# Mutating a minibinder against a zinicin-like metallopeptidase

The target is a zinicin-like metallopeptidase from Peptoniphilaceae.

Target sequence: MKVQEAVMDDRFDEMAEILDDAVDALPQEYLNGLNGGVLFSRKAIHDEEFNELYILGHYRVMGTVRAIELYYGSFMALFGHLPHEDLAYQLKETLYHELTHHLETLAGENDLELDDLAFMERYRRENE

Starting binder: NKRLGYVRMDLLDEDAFELILELDEELKKGNDGKAKKIAEKIKENFPDIEVEDLEDEEFEDFSMEEEDGEIRIKVGRYLIIIREEQ

Modelled complex:
């Protein structure tokens, strides 16, 4: 018996617009050094240790390239049923989490001021 | 003003992306011969990816940008373009 592939509403472009707007709204100095950009992939990624868990995003350093990767397939597996506003919240929370990793990495390399890290934490709280 | 934004990875094969990162690494090491071989490997293994050798110009920094359904990757003297066919 052939398992019928469900006809799922493709929400990739919807999320891409949310992501584009969220990145545009960020203080641009926090994107400094993120030369690989924010990457939005259709893949679903599982945790290596707990295969039932989905990974929503990664902050990656690949040689001299630094990028934030977000995984559409993982969002759909966990949050595909959510309406737009709730899905946007989840996407932004993930983006901000990975951006915090970027800023922490820069702080370790360049003695980034504590004020920048504290600002990002306050920003996250205000958007919860 | 250059803008860093998001890039859609549904257009970029993971193996191709790894080769592009390797290309960047070899170019930064000054290994232009190895870099050229990697660029040819990308063209050979991924015929939908355009790889332009600018010859006389170089990009100062690695970048990945998406615009109008194209991913544009600037790597040393190479401009790599991936687009979705419509």
């Amino acid at each position: 018996m052939k398992v019928q592939e469900a006809v799922m509403d493709d929400r990739f472009d919807e999320m891409a617009e949310i992501l584009d707007d969220a990145v545009d709204a960020l203080p641009q100095e926090y994107l400094n050094g993120l030369n690989g950009g924010v990457l939005f992939s259709r893949k679903a990624i599982h945790d290596e240790e707990f295969n039932e868990l989905y990974i929503l995003g990664h902050y990656r350093v690949m040689g001299t390239v630094r990028a934030i990767e977000l995984y559409y397939g993982s969002f759909m597996a966990l949050f595909g049923h959510l309406p737009h506003e709730d899905l946007a919240y989840q996407l932004k929370e993930t983006l901000y989490h990975e951006l915090t990793h970027h800023l922490e990495t820069l702080a370790g390399e360049n003695d980034l001021e504590l004020d920048d890290l504290a600002f990002m934490e306050r920003y996250r709280r205000e958007n919860e | 003003n250059k803008r860093l934004g998001y890039v859609r990875m549904d257009l970029l094969d993971e193996d191709a992306f790894e080769l592009i990162l390797e290309l960047d690494e070899e170019l930064k090491k000054g290994n232009d011969g190895k870099a050229k071989k990697i660029a040819e490997k990308i063209k050979e293994n991924f015929p939908d990816i355009e790889v332009e050798d600018l010859e006389d110009e170089e990009f100062e920094d690695f970048s990945m940008e998406e615009e109008d359904g194209e991913i544009r990757i600037k790597v040393g003297r190479y401009l790599i373009i991936i687009r979705e066919e419509q």

Every structure and binding outcome here is a computed prediction, and none has been measured.

## 1. F62→Q

Might the F62→Q mutant be expected to bind the target more poorly?

Prediction: Yes, poorer binding is expected.

In the starting design, our first reference, binder loop residue F62 rests against the target's N35 and V65. Glutamine probably covers V65 less well than an aromatic ring, but the mutant cannot be placed reliably, so its contacts are unknown. F62 stays.

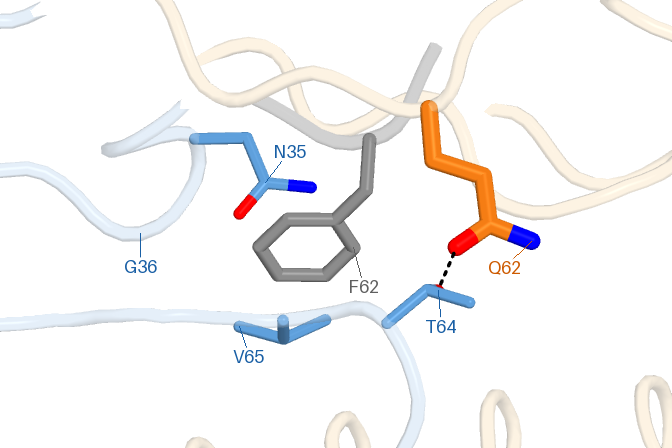
F62→Q, with the old side chain gray, the new one orange, and target residues N35, G36, T64 and V65 blue. Throughout, dashed lines are the polar contacts of just the one model drawn; the text goes by what most predictions agree on, which may be fewer bonds.

## 2. D24→N

Does the binder bind the target better with D24→N?

Prediction: No, about the same.

D24, in the binder's first helix, only grazes target T64 and V65. Asparagine makes a hydrogen bond to T64, while binder K28 loses its own. The two changes may cancel, and the reference stands.

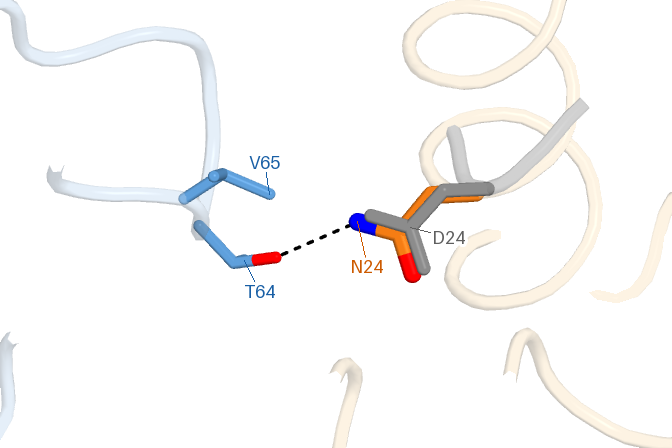
D24→N beside target T64 and V65.

## 3. Y6→L

Plainly put, does Y6→L help or harm binding?

Prediction: It helps.

On the binder's first strand, Y6 lies against target L19 and D20. Leucine keeps both, adds A16, V38 and F40, and hydrogen-bonds to D20 through its backbone. Binder L4 also reaches target L34. A smaller, branched side chain seems to fit this largely hydrophobic patch better, and the mutant becomes the reference.

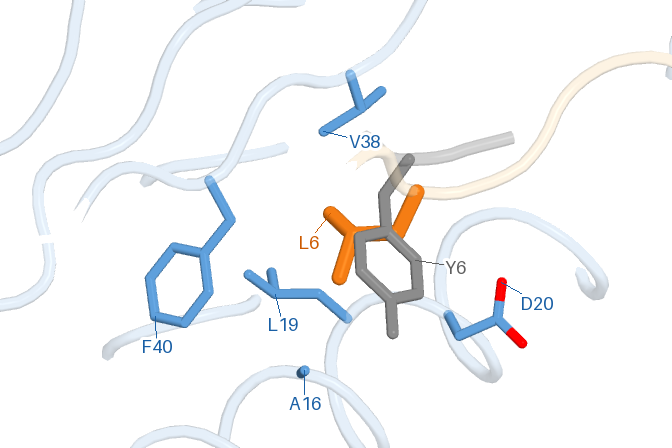
Y6→L among target A16, L19, D20, V38 and F40.

## 4. M9→S/L21→I/F62→H

Would M9→S/L21→I/F62→H tighten or loosen the grip on the target?

Prediction: Loosen it, by a lot.

In the reference, binder loop residue M9 covers target L39, F40 and S41, helix residue L21 meets target M62 and V65, and F62 also touches V65. The mutant has no dependable placement and is dropped. Lost hydrophobic packing is a plausible cause, though no single mutation can be blamed.

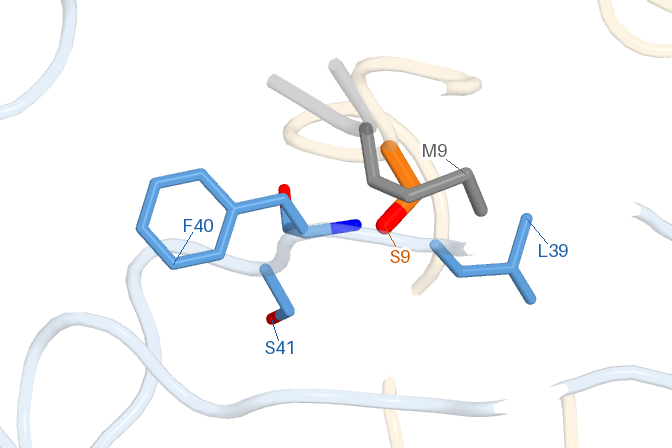
M9→S beside target L39, F40 and S41.

## 5. D24→N

A quick check on D24→N, now with binder L6 in place: gain, loss, or wash?

Prediction: A gain.

Asparagine again turns a glancing contact into a hydrogen bond with target T64, and this time binder K28 loses its packing there. The contacts do not clearly explain why the outcome differs from mutant 2, but the surrounding sequence may matter. N24 is carried forward.

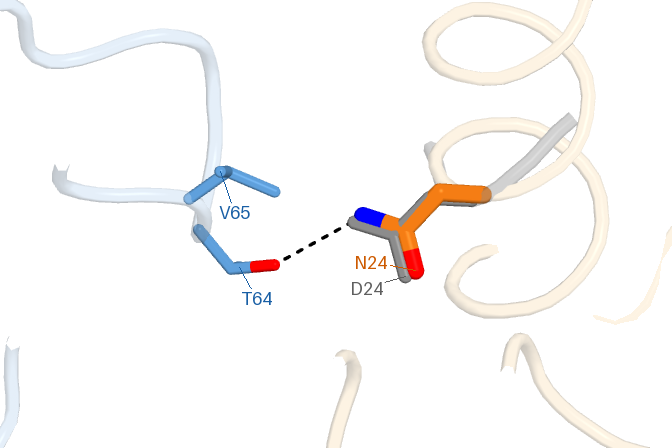
D24→N near target T64 and V65.

## 6. D10→E

Should we expect the D10→E mutant to bind more poorly?

Prediction: Yes, it should bind less well.

Binder loop residue D10 both packs against target R42 and forms a salt bridge with it. The longer glutamate keeps the bridge without the packing, and binder L6 loses its backbone hydrogen bond to target D20. The fit may be disturbed in this background, and D10 stays.

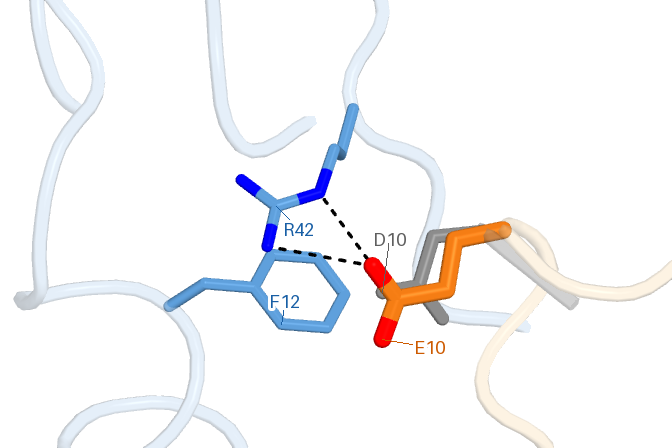
D10→E with target F12 and R42.

## 7. K2→L/R8→N/S63→T

Is binding any better with K2→L/R8→N/S63→T?

Prediction: No, far worse.

R8, on the binder's first strand, lies along target F12 and A16 and pairs its charge with D13. Short, neutral asparagine retains only F12, and binder L6 loses its bond to target D20. Binder positions 2 and 63 have little contact before or after, making R8→N the likeliest culprit, though it is not tested alone. None is kept.

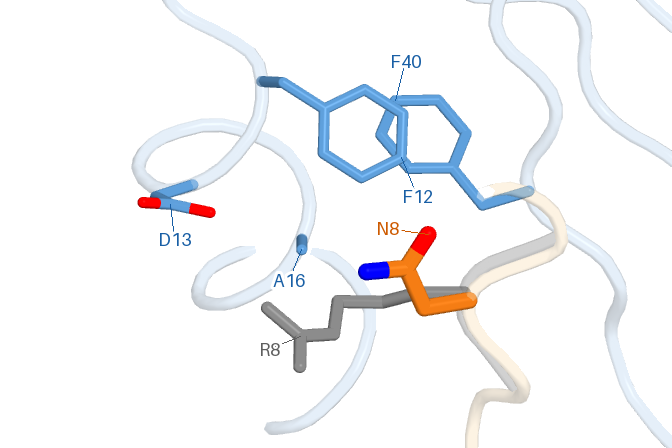
R8→N with target F12, D13, A16 and F40.

## 8. G5→K

Does G5→K help the binder or harm it?

Prediction: It harms binding.

G5, in the binder's opening loop, only brushes target D20, V23 and V38. Lysine makes a backbone hydrogen bond with V38, but binder L6 loses its bond to target D20, and binder R8 its salt bridge to target D13. Making room for a side chain may shift the adjoining strand. Glycine stays.

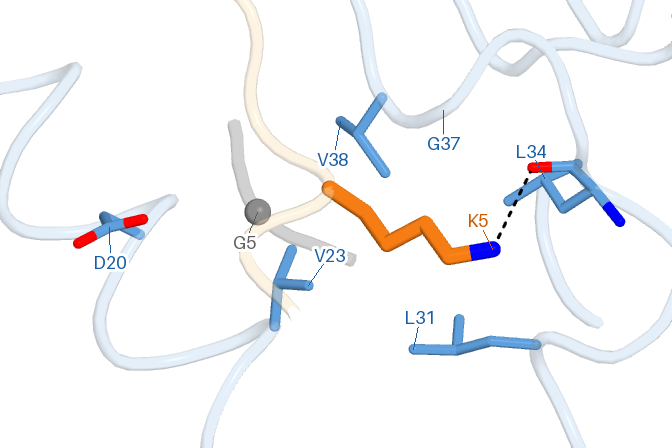
G5→K amid target D20, V23, L31, L34, G37 and V38.

## 9. L4→P

Would L4→P make the grip tighter or looser?

Prediction: Tighter.

In the same loop, L4 touches target L31, whereas proline touches both L31 and L34. Binder R3 now also lies against L31 and hydrogen-bonds to target Q28 and the V23 backbone. Proline's ring restricts the backbone, perhaps holding R3 in position.

Binder L6 gives up its contact with target F40 and its bond to D20, so neither appears essential. This mutant is the new reference.

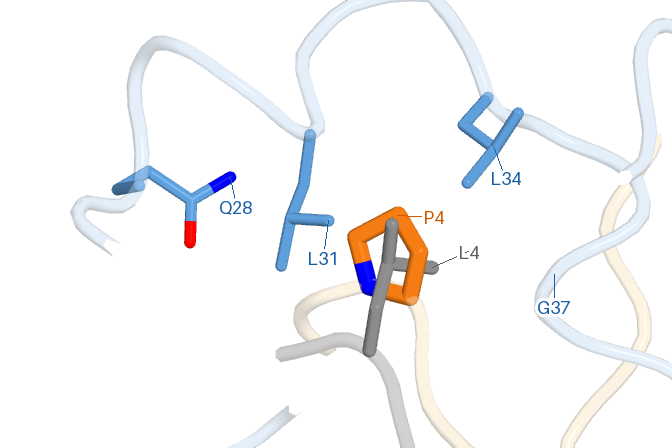
L4→P near target Q28, L31, L34 and G37.

## 10. L6→Y

What about the reversal, L6→Y: gain, loss, or wash?

Prediction: A large loss.

Tyrosine keeps target A16 and L19 but exchanges D20 and V38 for F40. Binder R3 also loses its hydrogen bonds to the backbone of target V23, D24 and L26. The bulky ring may displace the neighboring loop. As in mutant 3, leucine is favored, and it stays.

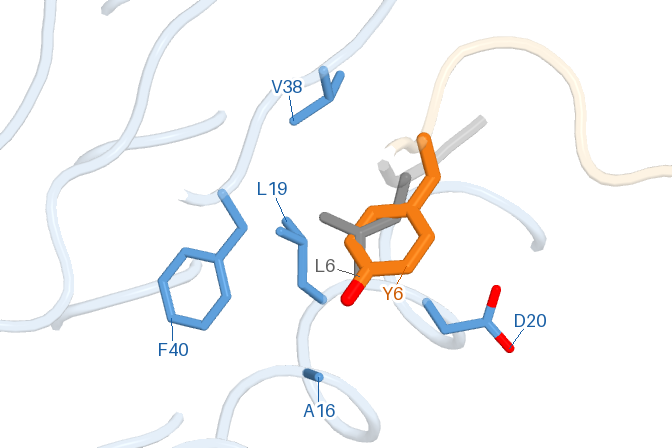
L6→Y among target A16, L19, D20, V38 and F40.

## 11. E25→N/E65→Y

Might E25→N/E65→Y be expected to weaken binding?

Prediction: No; the mutant should bind better.

E25, in the binder's first helix, hydrogen-bonds to the backbone of target T64, while asparagine merely skims G63. Position 65, on the binder's third strand, has no lasting target contact either way, but its neighbor M64 now settles against target G36. That packing may contribute, though neither mutation can be credited alone. Both enter the reference.

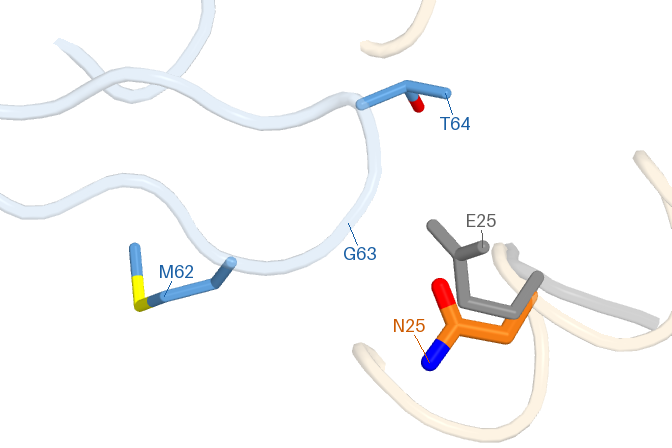
E25→N beside target M62, G63 and T64.

## 12. P4→T/F62→W/S63→H

Does the binder hold the target better with P4→T/F62→W/S63→H?

Prediction: No, worse.

Threonine still meets target L31 and L34, and histidine, like serine, hardly reaches N35. Tryptophan keeps the packing against target N35 and V65 but loses a backbone hydrogen bond to N35. Binder R3 loses its bonds to target V23, L26 and Q28, which fits, without proving, the idea that proline steadies the loop. The reference stands.

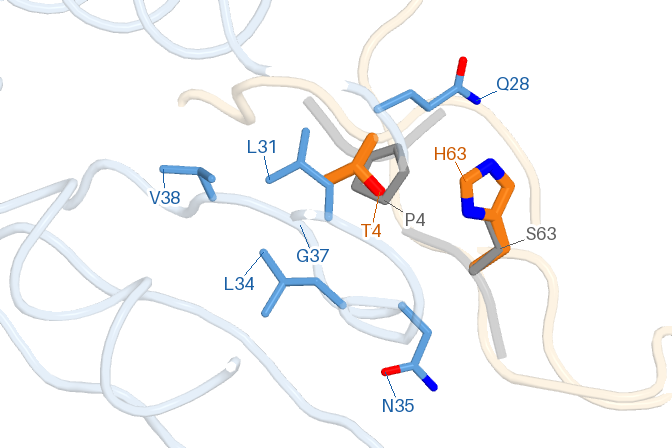
P4→T and S63→H with target Q28, L31, L34, N35, G37 and V38.

## 13. D10→E/V75→T

In plain terms, does D10→E/V75→T help or harm?

Prediction: Neither, really.

Glutamate reproduces aspartate's packing against target F12 and R42, along with the salt bridge to R42. Position 75, on the binder's fourth strand, makes no consistent target contact as either residue. Neither mutation is kept.

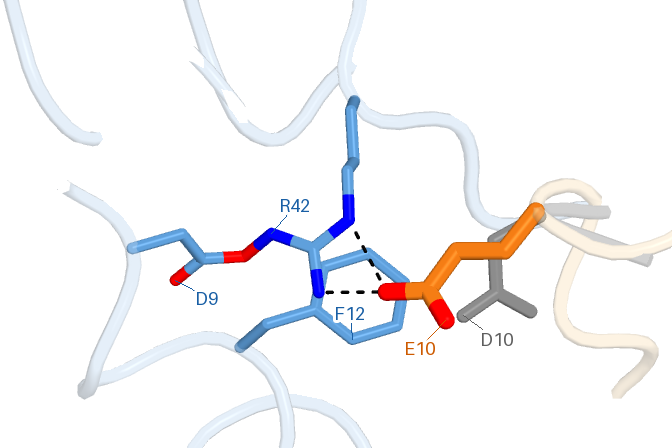
D10→E near target D9, F12 and R42.

## 14. D10→E

Would D10→E alone now tighten or loosen the grip?

Prediction: Neither, most likely.

The contacts with target F12 and R42 again survive, salt bridge included. In mutant 6 glutamate loses the R42 packing, so it may be tolerated only where that packing holds. The reference keeps D10.

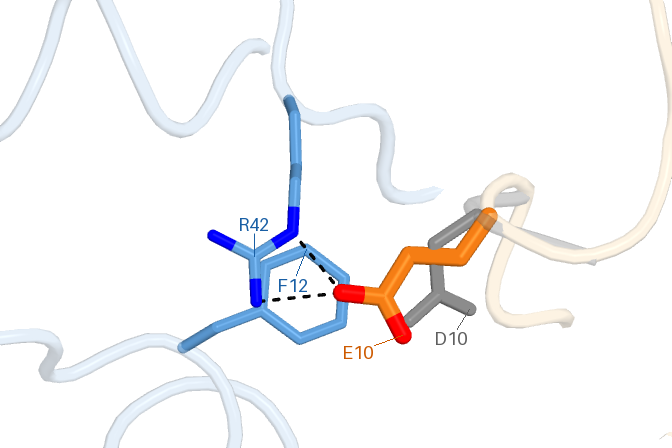
D10→E beside target F12 and R42.

## 15. K28→Q/D53→Y/E66→M

Is K28→Q/D53→Y/E66→M a gain, a loss, or a wash?

Prediction: A gain.

In the binder's first helix, glutamine leans on target T64 as lysine does. Binder strand positions 53 and 66 have no stable target contact before or after, and binder R8 loses its packing against target A16. These contacts do not explain the improvement. All three mutations are carried forward.

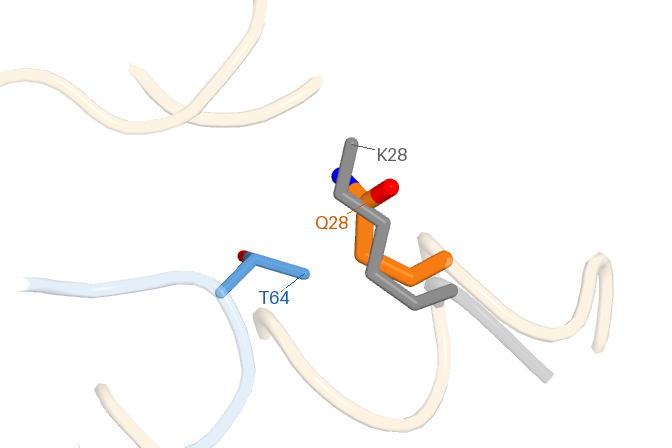
K28→Q beside target T64.

## 16. R3→V/L6→I/L21→R

Might the R3→V/L6→I/L21→R mutant bind more poorly?

Prediction: Yes, much poorer binding is expected.

Valine cannot supply arginine's hydrogen bonds to target V23, D24, L26 and Q28. Nearby, binder P4 loses target L31 and L34, and binder G5 its backbone bond with target V38. Arginine at binder position 21 keeps target M62 but loses V65, bringing charge to a nonpolar patch.

Isoleucine retains leucine's contacts and adds target F40 and a backbone bond to D20, so the other two mutations are likelier causes, though none is isolated. The reference stands.

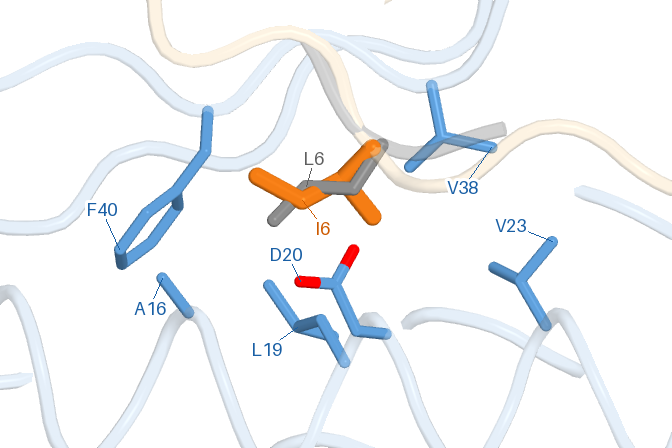
L6→I among target A16, L19, D20, V23, V38 and F40.

## What does this target want from a binder?

The best design is mutant 15, which carries L4→P/Y6→L/D24→N/E25→N/K28→Q/D53→Y/E65→Y/E66→M and is predicted to bind far better than the start.

Final binder: NKRPGLVRMDLLDEDAFELILELNNELQKGNDGKAKKIAEKIKENFPDIEVEYLEDEEFEDFSMYMEDGEIRIKVGRYLIIIREEQ

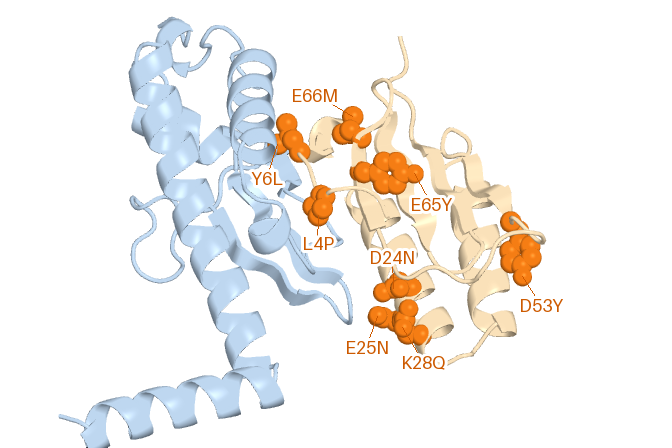
The final complex, with the target pale blue, the binder pale orange, and side chains that differ from the start as orange spheres.

The predictions favor a binder that pairs with the target's strand, through backbone hydrogen bonds from binder G5, V7 and M9 to target V38 and F40. Single mutations give the clearest guidance here: proline at binder position 4 against target L31 and L34, glycine rather than lysine at 5, and leucine rather than tyrosine at 6, facing target A16, L19 and V38.

Polar contacts flank this stretch. Binder R3 donates hydrogen bonds to the target between V23 and Q28, while binder R8, D10 and E14 meet opposite charges on target D13, R42 and K43. Glutamate offers no advantage at position 10, and E14 is untested. Binder N24 bonds to target T64 and is favored once L6 is present.

The models also favor hydrophobic cover: binder M9, F17 and M64 on target L39, and binder L21 and F62 on target V65. They argue against glutamine at binder position 62 and, on the weaker evidence of combined mutations, against removing R3, P4 or R8 or making M9 or L21 polar.